# Minibinder mutations against phosphopantetheine adenylyltransferase from Campylobacterales

Target sequence: MKKVVYSGTFDPMTRGHINIVERALEFFGSITIAVAESKEKKPMFSLQERVELSKISLSHLNNIEVKPFYGLLVEFLKENETKFIIRGLRNGVDFEYERDMHYANKSIFNNIETIYLNSKLGDSFVSSSVVRTILRYGGDVSHLVPKKVFENEIFQKRVLK

Starting binder: GEPPESWKIALEIFREGKEIILKSQKGLKGSKEEFIKEALELNKEKFTPEEFEYAYDQVLKEN

Predicted starting complex, target first:
Amino acid sequence: MKKVVYSGTFDPMTRGHINIVERALEFFGSITIAVAESKEKKPMFSLQERVELSKISLSHLNNIEVKPFYGLLVEFLKENETKFIIRGLRNGVDFEYERDMHYANKSIFNNIETIYLNSKLGDSFVSSSVVRTILRYGGDVSHLVPKKVFENEIFQKRVLK
Amino acid sequence: GEPPESWKIALEIFREGKEIILKSQKGLKGSKEEFIKEALELNKEKFTPEEFEYAYDQVLKEN
């Protein structure tokens, strides 16, 4: 049974992210969601909030672990005793970027392996950034996140008025 | 002629995205047009400049 890591800022986790996790569970026995701490970004939700909202987003699934991580992803992989990461792909430009990123990670941790899953067409457009932008404009995002996430107090603090 | 296939794919992504975004318009603050443009521009880095420009311009003409 192989463990895999799916990393991101998840600010918040989107339907696209959830779909990738659901499909990855068909191949892996367990998935660790690695929520990135980044002081250089101005996230809408705190690290703790993003971890909690991600747990709620994936609460319909078994064998999921959601953890914050600090610093380099490759160090997180070593700490969690896995060499496998999952990435979503939308097009050829994504592939070239992801290939370059894989080789950069491999220069630090030689036995890392990246597994790519193609994103669904409709999920490709709606990123966390799109969700956050809709929220800033006061738009309705109830169709873009799970009902339990939308109804959660943490998320509701960012729904205008 | 016909635009490259990758440009047509970018346009289809933008069409689907615009429809999803328009479902969010209830309660919007500010300009709907600026909202749509900003949401489309958030996807700029996912495409080549040519793909983005084509899809962006085309989807905004479609009303």

All structures and outcomes are computed rather than measured, with each mutation's effect inferred from how a prediction model rates the interface.

## Binder helix 1 near the target's F125 loop

The first mutant, I9Y, scores far below the starting design. Binder I9, in helix 1, has no persistent contact with the target, yet with tyrosine here the binder can no longer be placed reliably. The contacts do not explain this, although the larger ring might disturb the binder's own packing.

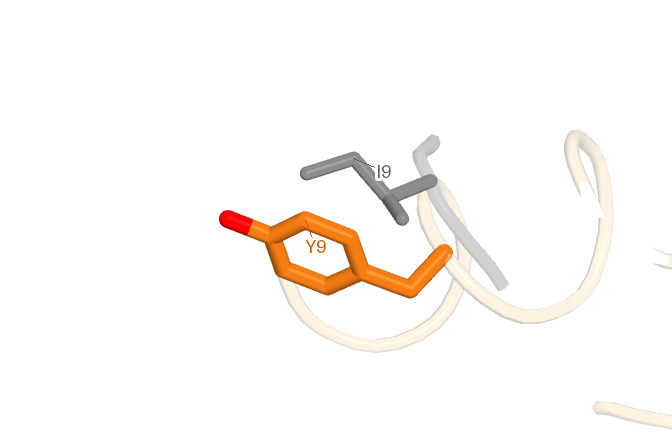
Binder mutation I9Y is overlaid on the earlier pose with the old side chain gray and the new one orange, and no target residue (blue in other close-ups) is near enough to be drawn. Throughout, dashed lines are the polar contacts of just the one model drawn; some don't hold up in repeat predictions, and the text doesn't count them.

With G17V, also in helix 1, the modelled interface deteriorates sharply. The glycine only grazes target F125, and the valine mutant has no dependable binding mode. A branched side chain probably needs space that is unavailable where the helix passes the target loop.

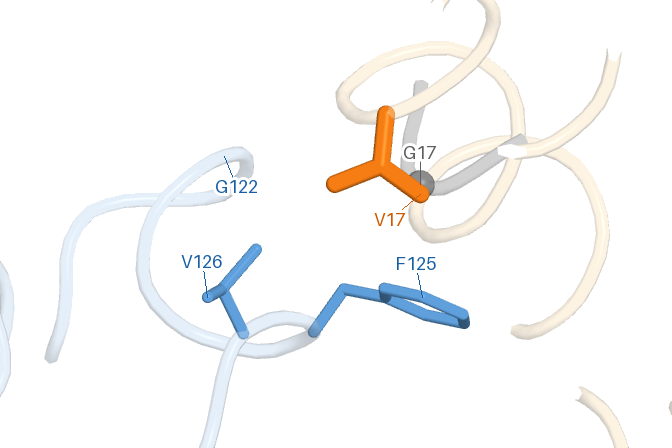
G17V is overlaid on the earlier pose beside target G122, F125 and V126.

G17A is strongly disfavored by the calculation as well. Alanine adds just a methyl group and normally suits a helix better than glycine, but the binder's placement again becomes uncertain. This suggests that the close approach to target F125 depends on having no side chain at position 17.

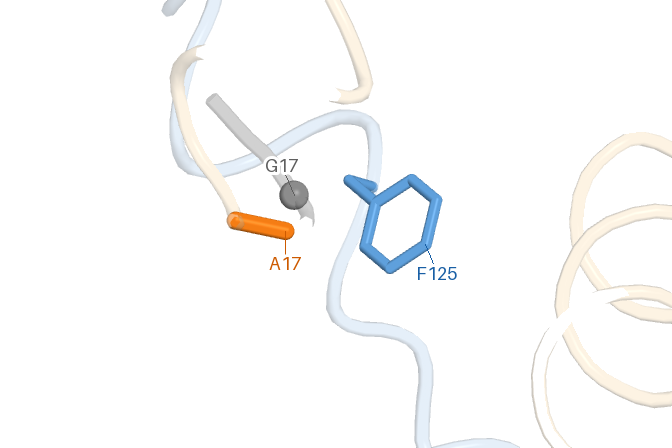
G17A is overlaid on the earlier pose next to target F125.

## Binder helix 2 and positions across helix 1

Together, Q25E and N43Y are predicted to destabilize the complex. Binder position 25, in helix 1, makes no lasting target contact before or after. In helix 2, N43 rests against target F125 and hydrogen-bonds to its backbone. Tyrosine keeps both interactions, reaches target V130 and adds hydrogen bonds to target S127. These extra contacts do not account for the decline, which could come from either mutation.

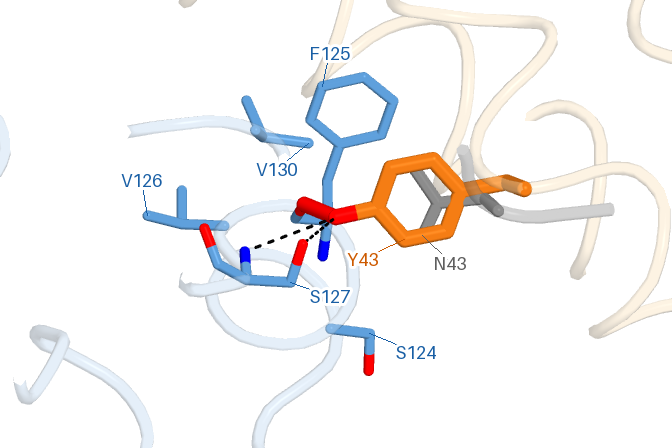
N43Y is shown with target S124, F125, V126, S127 and V130.

Predicted binding is much weaker for I20H with K29L, and no reliable complex emerges. Binder I20 lies against target V126, with a backbone hydrogen bond to target H143, and a polar imidazole may suit that nonpolar contact poorly. K29, in the loop after helix 1, touches target Y137 and pairs with it backbone to backbone, a bond that leucine could in principle retain. The two effects cannot be separated.

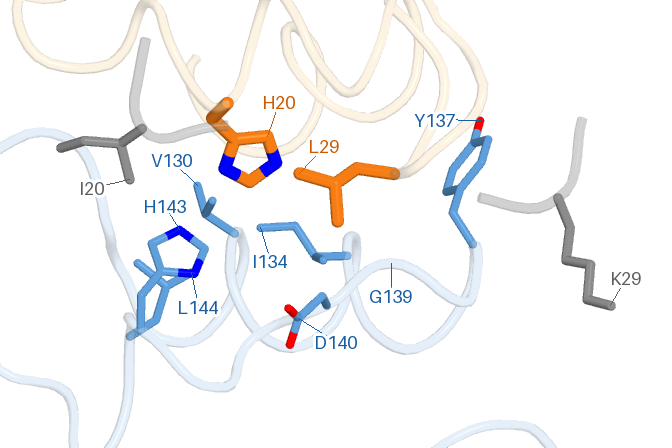
I20H and K29L are overlaid on the earlier pose among target V130, I134, Y137, G139, D140, H143 and L144.

The triple mutant I9Y, G17V and N43W falls far below the starting design. Tryptophan replaces the small amide that hydrogen-bonds to the backbone of target F125, but the model finds no convincing arrangement in which to assess it. Because I9Y and G17V are each very damaging alone, little can be learned about W43.

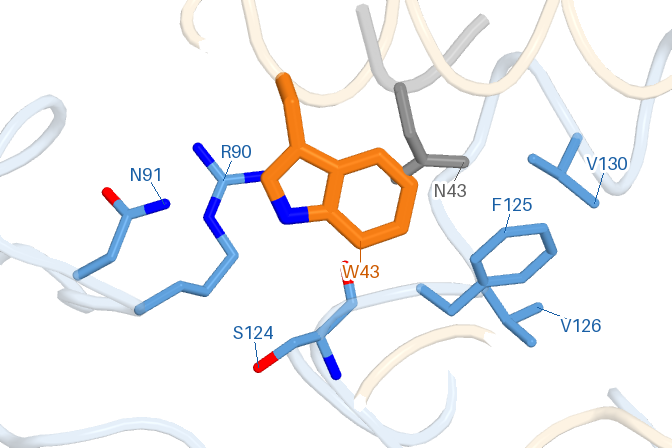
N43W is overlaid on the earlier pose near target R90, N91, S124, F125, V126 and V130.

Combining N43Q and K46V leaves the modelled interface about as good as before. Glutamine preserves the asparagine's packing and hydrogen bond at target F125. Further along helix 2, valine keeps the lysine's contact with target R90 and its backbone hydrogen bond to target N91. It removes a positive charge near R90 but gives up a hydrogen bond to the backbone of target S124, while binder L42 loses contact with target T133. These changes may offset one another, and the starting design is retained.

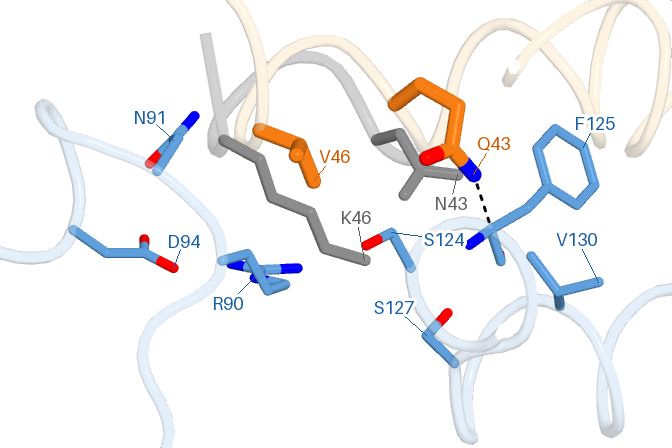
K46V and N43Q are shown with target R90, N91, D94, S124, F125, S127 and V130.

## The target's loops around R90 and G122

The mutant carrying E16Q and K46R scores above the starting design and becomes the best design so far. In helix 1, E16 simply rests on target G122, whereas glutamine hydrogen-bonds to that residue's backbone. Unlike a carboxylate, its amide can donate a hydrogen bond. R46 reproduces the lysine's contacts, including the like charge near target R90. Q16 is therefore the likelier source of the gain, although it is not tested alone.

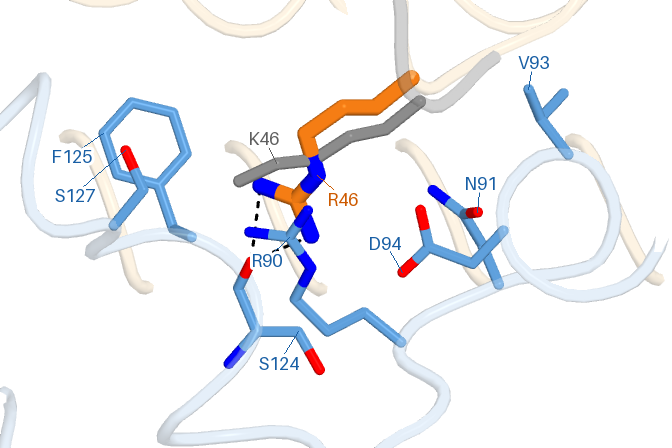
K46R is shown with target R90, N91, V93, D94, S124, F125 and S127.

Adding E12I, I13R and G17R greatly weakens predicted binding and leaves the binder's position unresolved. Before mutation, binder E12 touches target L121, and I13 nestles against target L121, S124 and F125. Arginine at 13 puts a charge on a largely nonpolar patch, and arginine at 17 occupies a site where even alanine is disfavored. The latter could suffice, but the individual contributions are unknown.

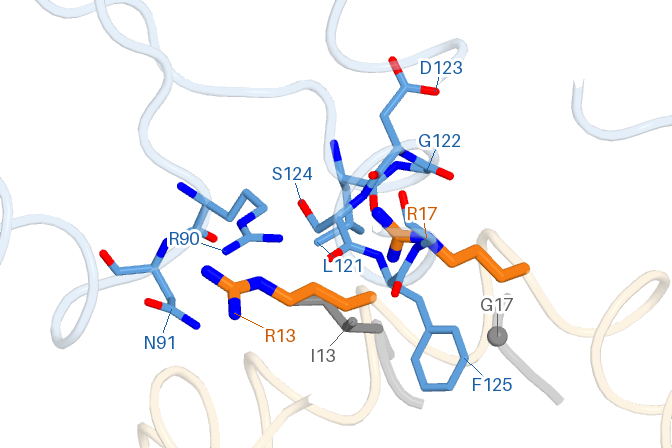
I13R and G17R are overlaid on the earlier pose near target R90, N91 and L121 through V126.

R46V alone makes no appreciable difference to the calculation, so the best design so far keeps its arginine. Valine maintains the contacts with target R90 and N91, shedding both the like charge and the hydrogen bond to the backbone of target S124. The earlier gain thus appears not to require R46.

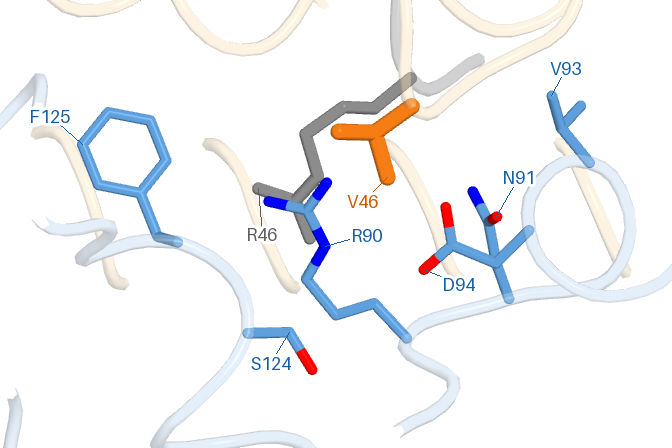
R46V is shown with target R90, N91, V93, D94, S124 and F125.

## The end of helix 1 and the binder's loops

The pair I21Q and K23E is predicted to destabilize the complex severely, and the model cannot settle on a binding mode. Binder I21 sits against target F125, and K23 lies along target H143. Glutamine is a more polar partner for the phenyl ring, while glutamate shortens the side chain at 23 and reverses its charge. Either could be responsible.

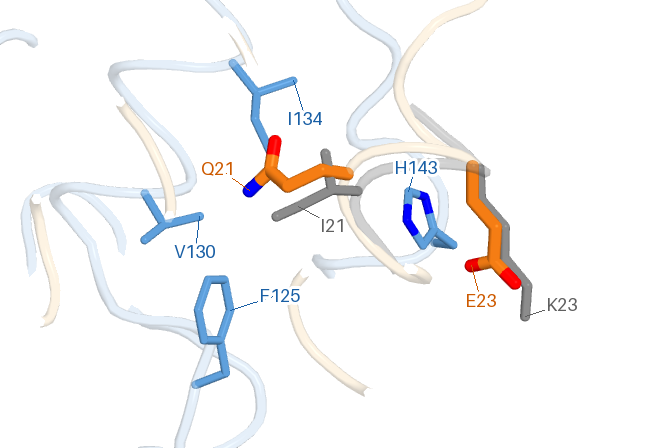
K23E and I21Q are overlaid on the earlier pose with target F125, V130, I134 and H143.

Two loop mutations, G27L and F47L, score far below the best design so far. Binder G27 only brushes target Y137 and G138, and F47 is similarly marginal at target N91 and V93. Neither leucine packs firmly. Elsewhere, binder S24 loses its contact with target I134 and its hydrogen bond to target H143, and I13 leaves target S124, although I20, I21 and L28 gain contacts. Replacing a flexible glycine or an aromatic ring may have shifted the helices against the target.

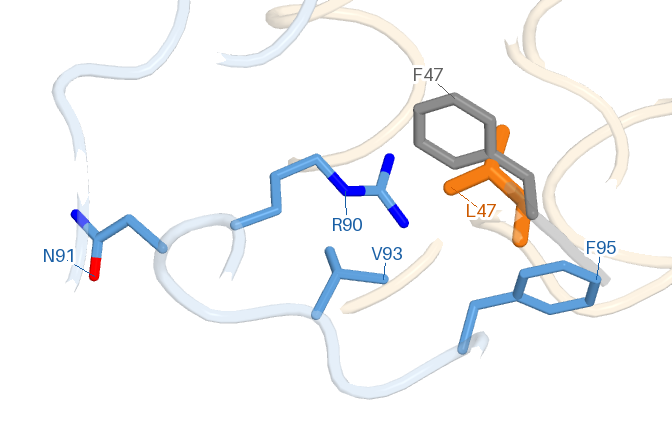
F47L is shown with target R90, N91, V93 and F95.

## The target's S129–Y137 helix and adjoining loops

With A39I, the modelled interface improves greatly, and this mutation joins Q16 and R46 in the best design so far. The alanine, in helix 2, scarcely reaches target F125. Isoleucine packs against target F125, V130, T133 and I134. Since this is the only mutation, the gain belongs to it, most plausibly because a larger hydrophobic side chain fills space between the target's loop and helix.

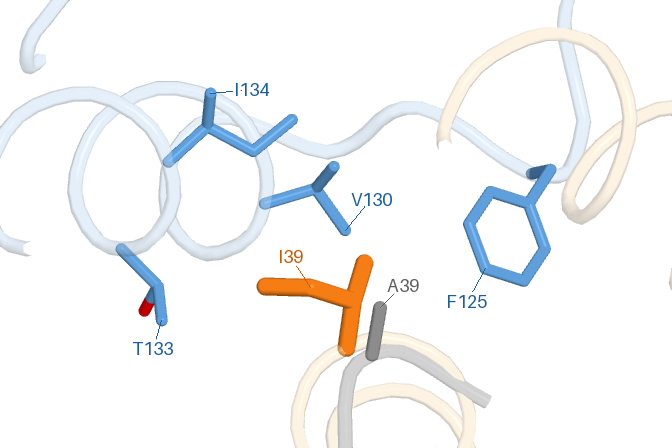
A39I is shown with target F125, V130, T133 and I134.

R46Q scores about level with that design and is not carried forward. Glutamine removes the like charge near target R90 while keeping the packing there and the hydrogen bonds to target N91 and S124. Repulsion at this position seems to cost little.

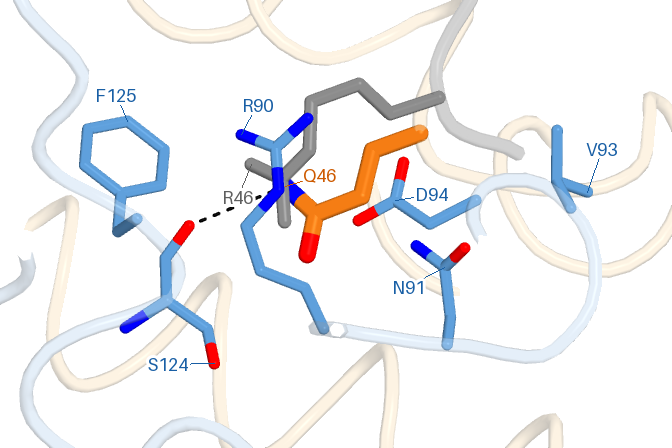
R46Q is shown with target R90, N91, V93, D94, S124 and F125.

Predicted binding is stronger for I20M, R46V and A55F together, and all three enter the best design so far. Binder I20 touches target V126 and L144. The longer, more flexible methionine trades V126 for target F125 and V130, keeping L144 and the backbone hydrogen bond to target H143. V46 now touches only target S124, and position 55, in helix 3, has no stable target contact as either residue.

Binder K26 and K29 also gain backbone pairings with target D140 and Y137, respectively, and Q16 packs on target G122. Meanwhile, I39 loses target F125 and V130, and S24 loses a hydrogen bond to the backbone of target D140. M20 is a plausible contributor, given that R46V was neutral earlier, but an indirect effect of F55 cannot be excluded.

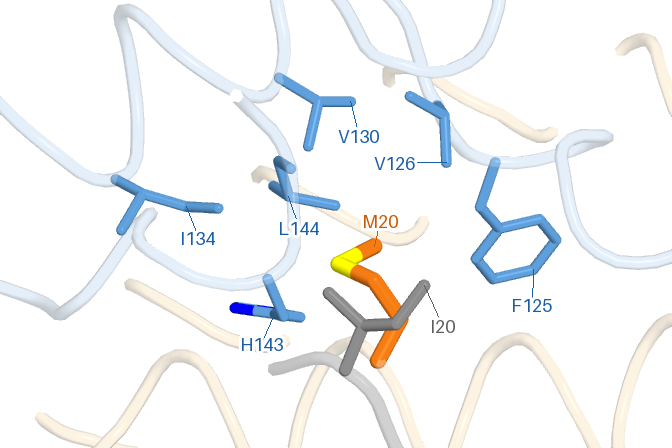
I20M is shown with target F125, V126, V130, I134, H143 and L144.

The calculation heavily disfavors F35P, E38S and L42R, all in helix 2, and yields no trustworthy complex. Binder F35 had packed against target I134 and Y137, and L42 against target S129 and V130. E38 had touched target T133, formed a salt bridge with target R136 and hydrogen-bonded to Y137. Proline may distort the helix, serine cannot form the salt bridge, and arginine brings charge to a hydrophobic contact. None is isolated as the cause.

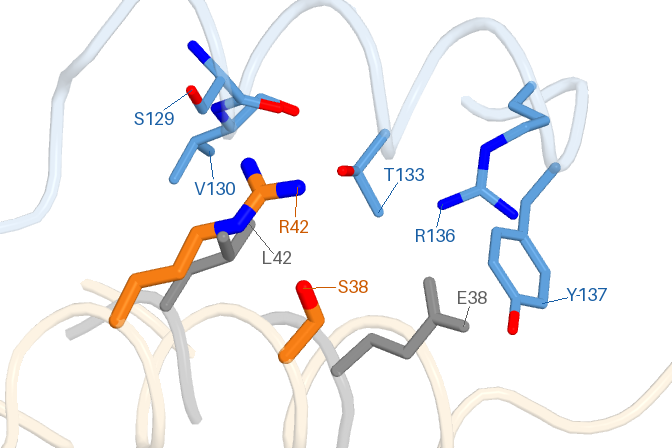
L42R and E38S are overlaid on the earlier pose with target S129, V130, T133, R136 and Y137.

With S24Y, E38F and F47M, the modelled interface deteriorates drastically and the binder has no well-defined placement. Binder S24 had fitted against target I134, paired with the backbone of target D140 and hydrogen-bonded to target H143, in a space that may be too small for tyrosine. Phenylalanine at 38 cannot make the polar links to target R136 and Y137, and methionine at 47 removes a ring that had come to rest on target F125. Any of these could contribute.

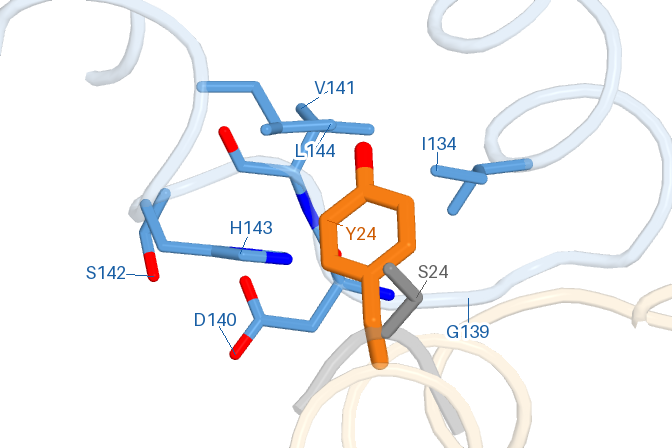
S24Y is overlaid on the earlier pose with target I134 and G139 through L144.

## The complete interface

The best design overall carries E16Q, I20M, A39I, K46V and A55F. It scores far above the starting design, and its interface is predicted with confidence.

Final binder: GEPPESWKIALEIFRQGKEMILKSQKGLKGSKEEFIKEILELNKEVFTPEEFEYFYDQVLKEN

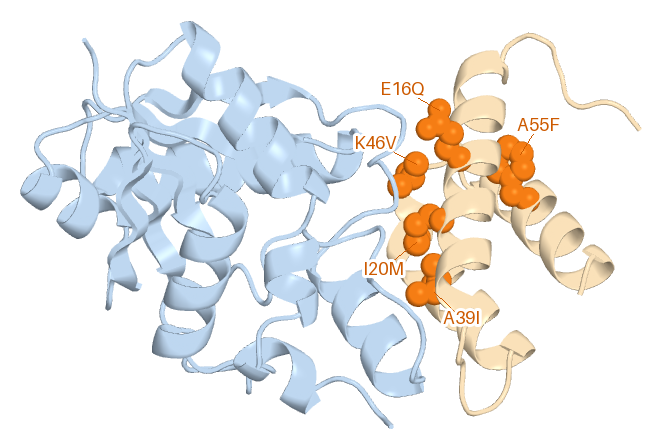
The final complex is shown with the target pale blue, the binder pale orange and the side chains that differ from the start as orange spheres.

The predictions favor hydrophobic coverage of target F125 and the neighboring V130, T133, I134 and Y137, supplied by binder I13, M20, I21, F35, I39 and L42. The clearest single preferences are glycine at binder position 17 and isoleucine over alanine at 39. Glutamine at 16 and methionine at 20 are favored within combinations.

Around this core, the modelled complex uses a small S24 near target D140 and H143, an acidic E38 facing target R136 and Y137, and backbone pairing from the loop after helix 1. An amide side chain appears to suit position 43, while position 46 accepts basic, polar or nonpolar residues. The calculations argue against a side chain at 17 and tyrosine at 9. Less certainly, because the evidence comes from combined mutations, they discourage polar or charged replacements in the hydrophobic core, bulk at 24, 27 or 43, and loss of E38 or F47.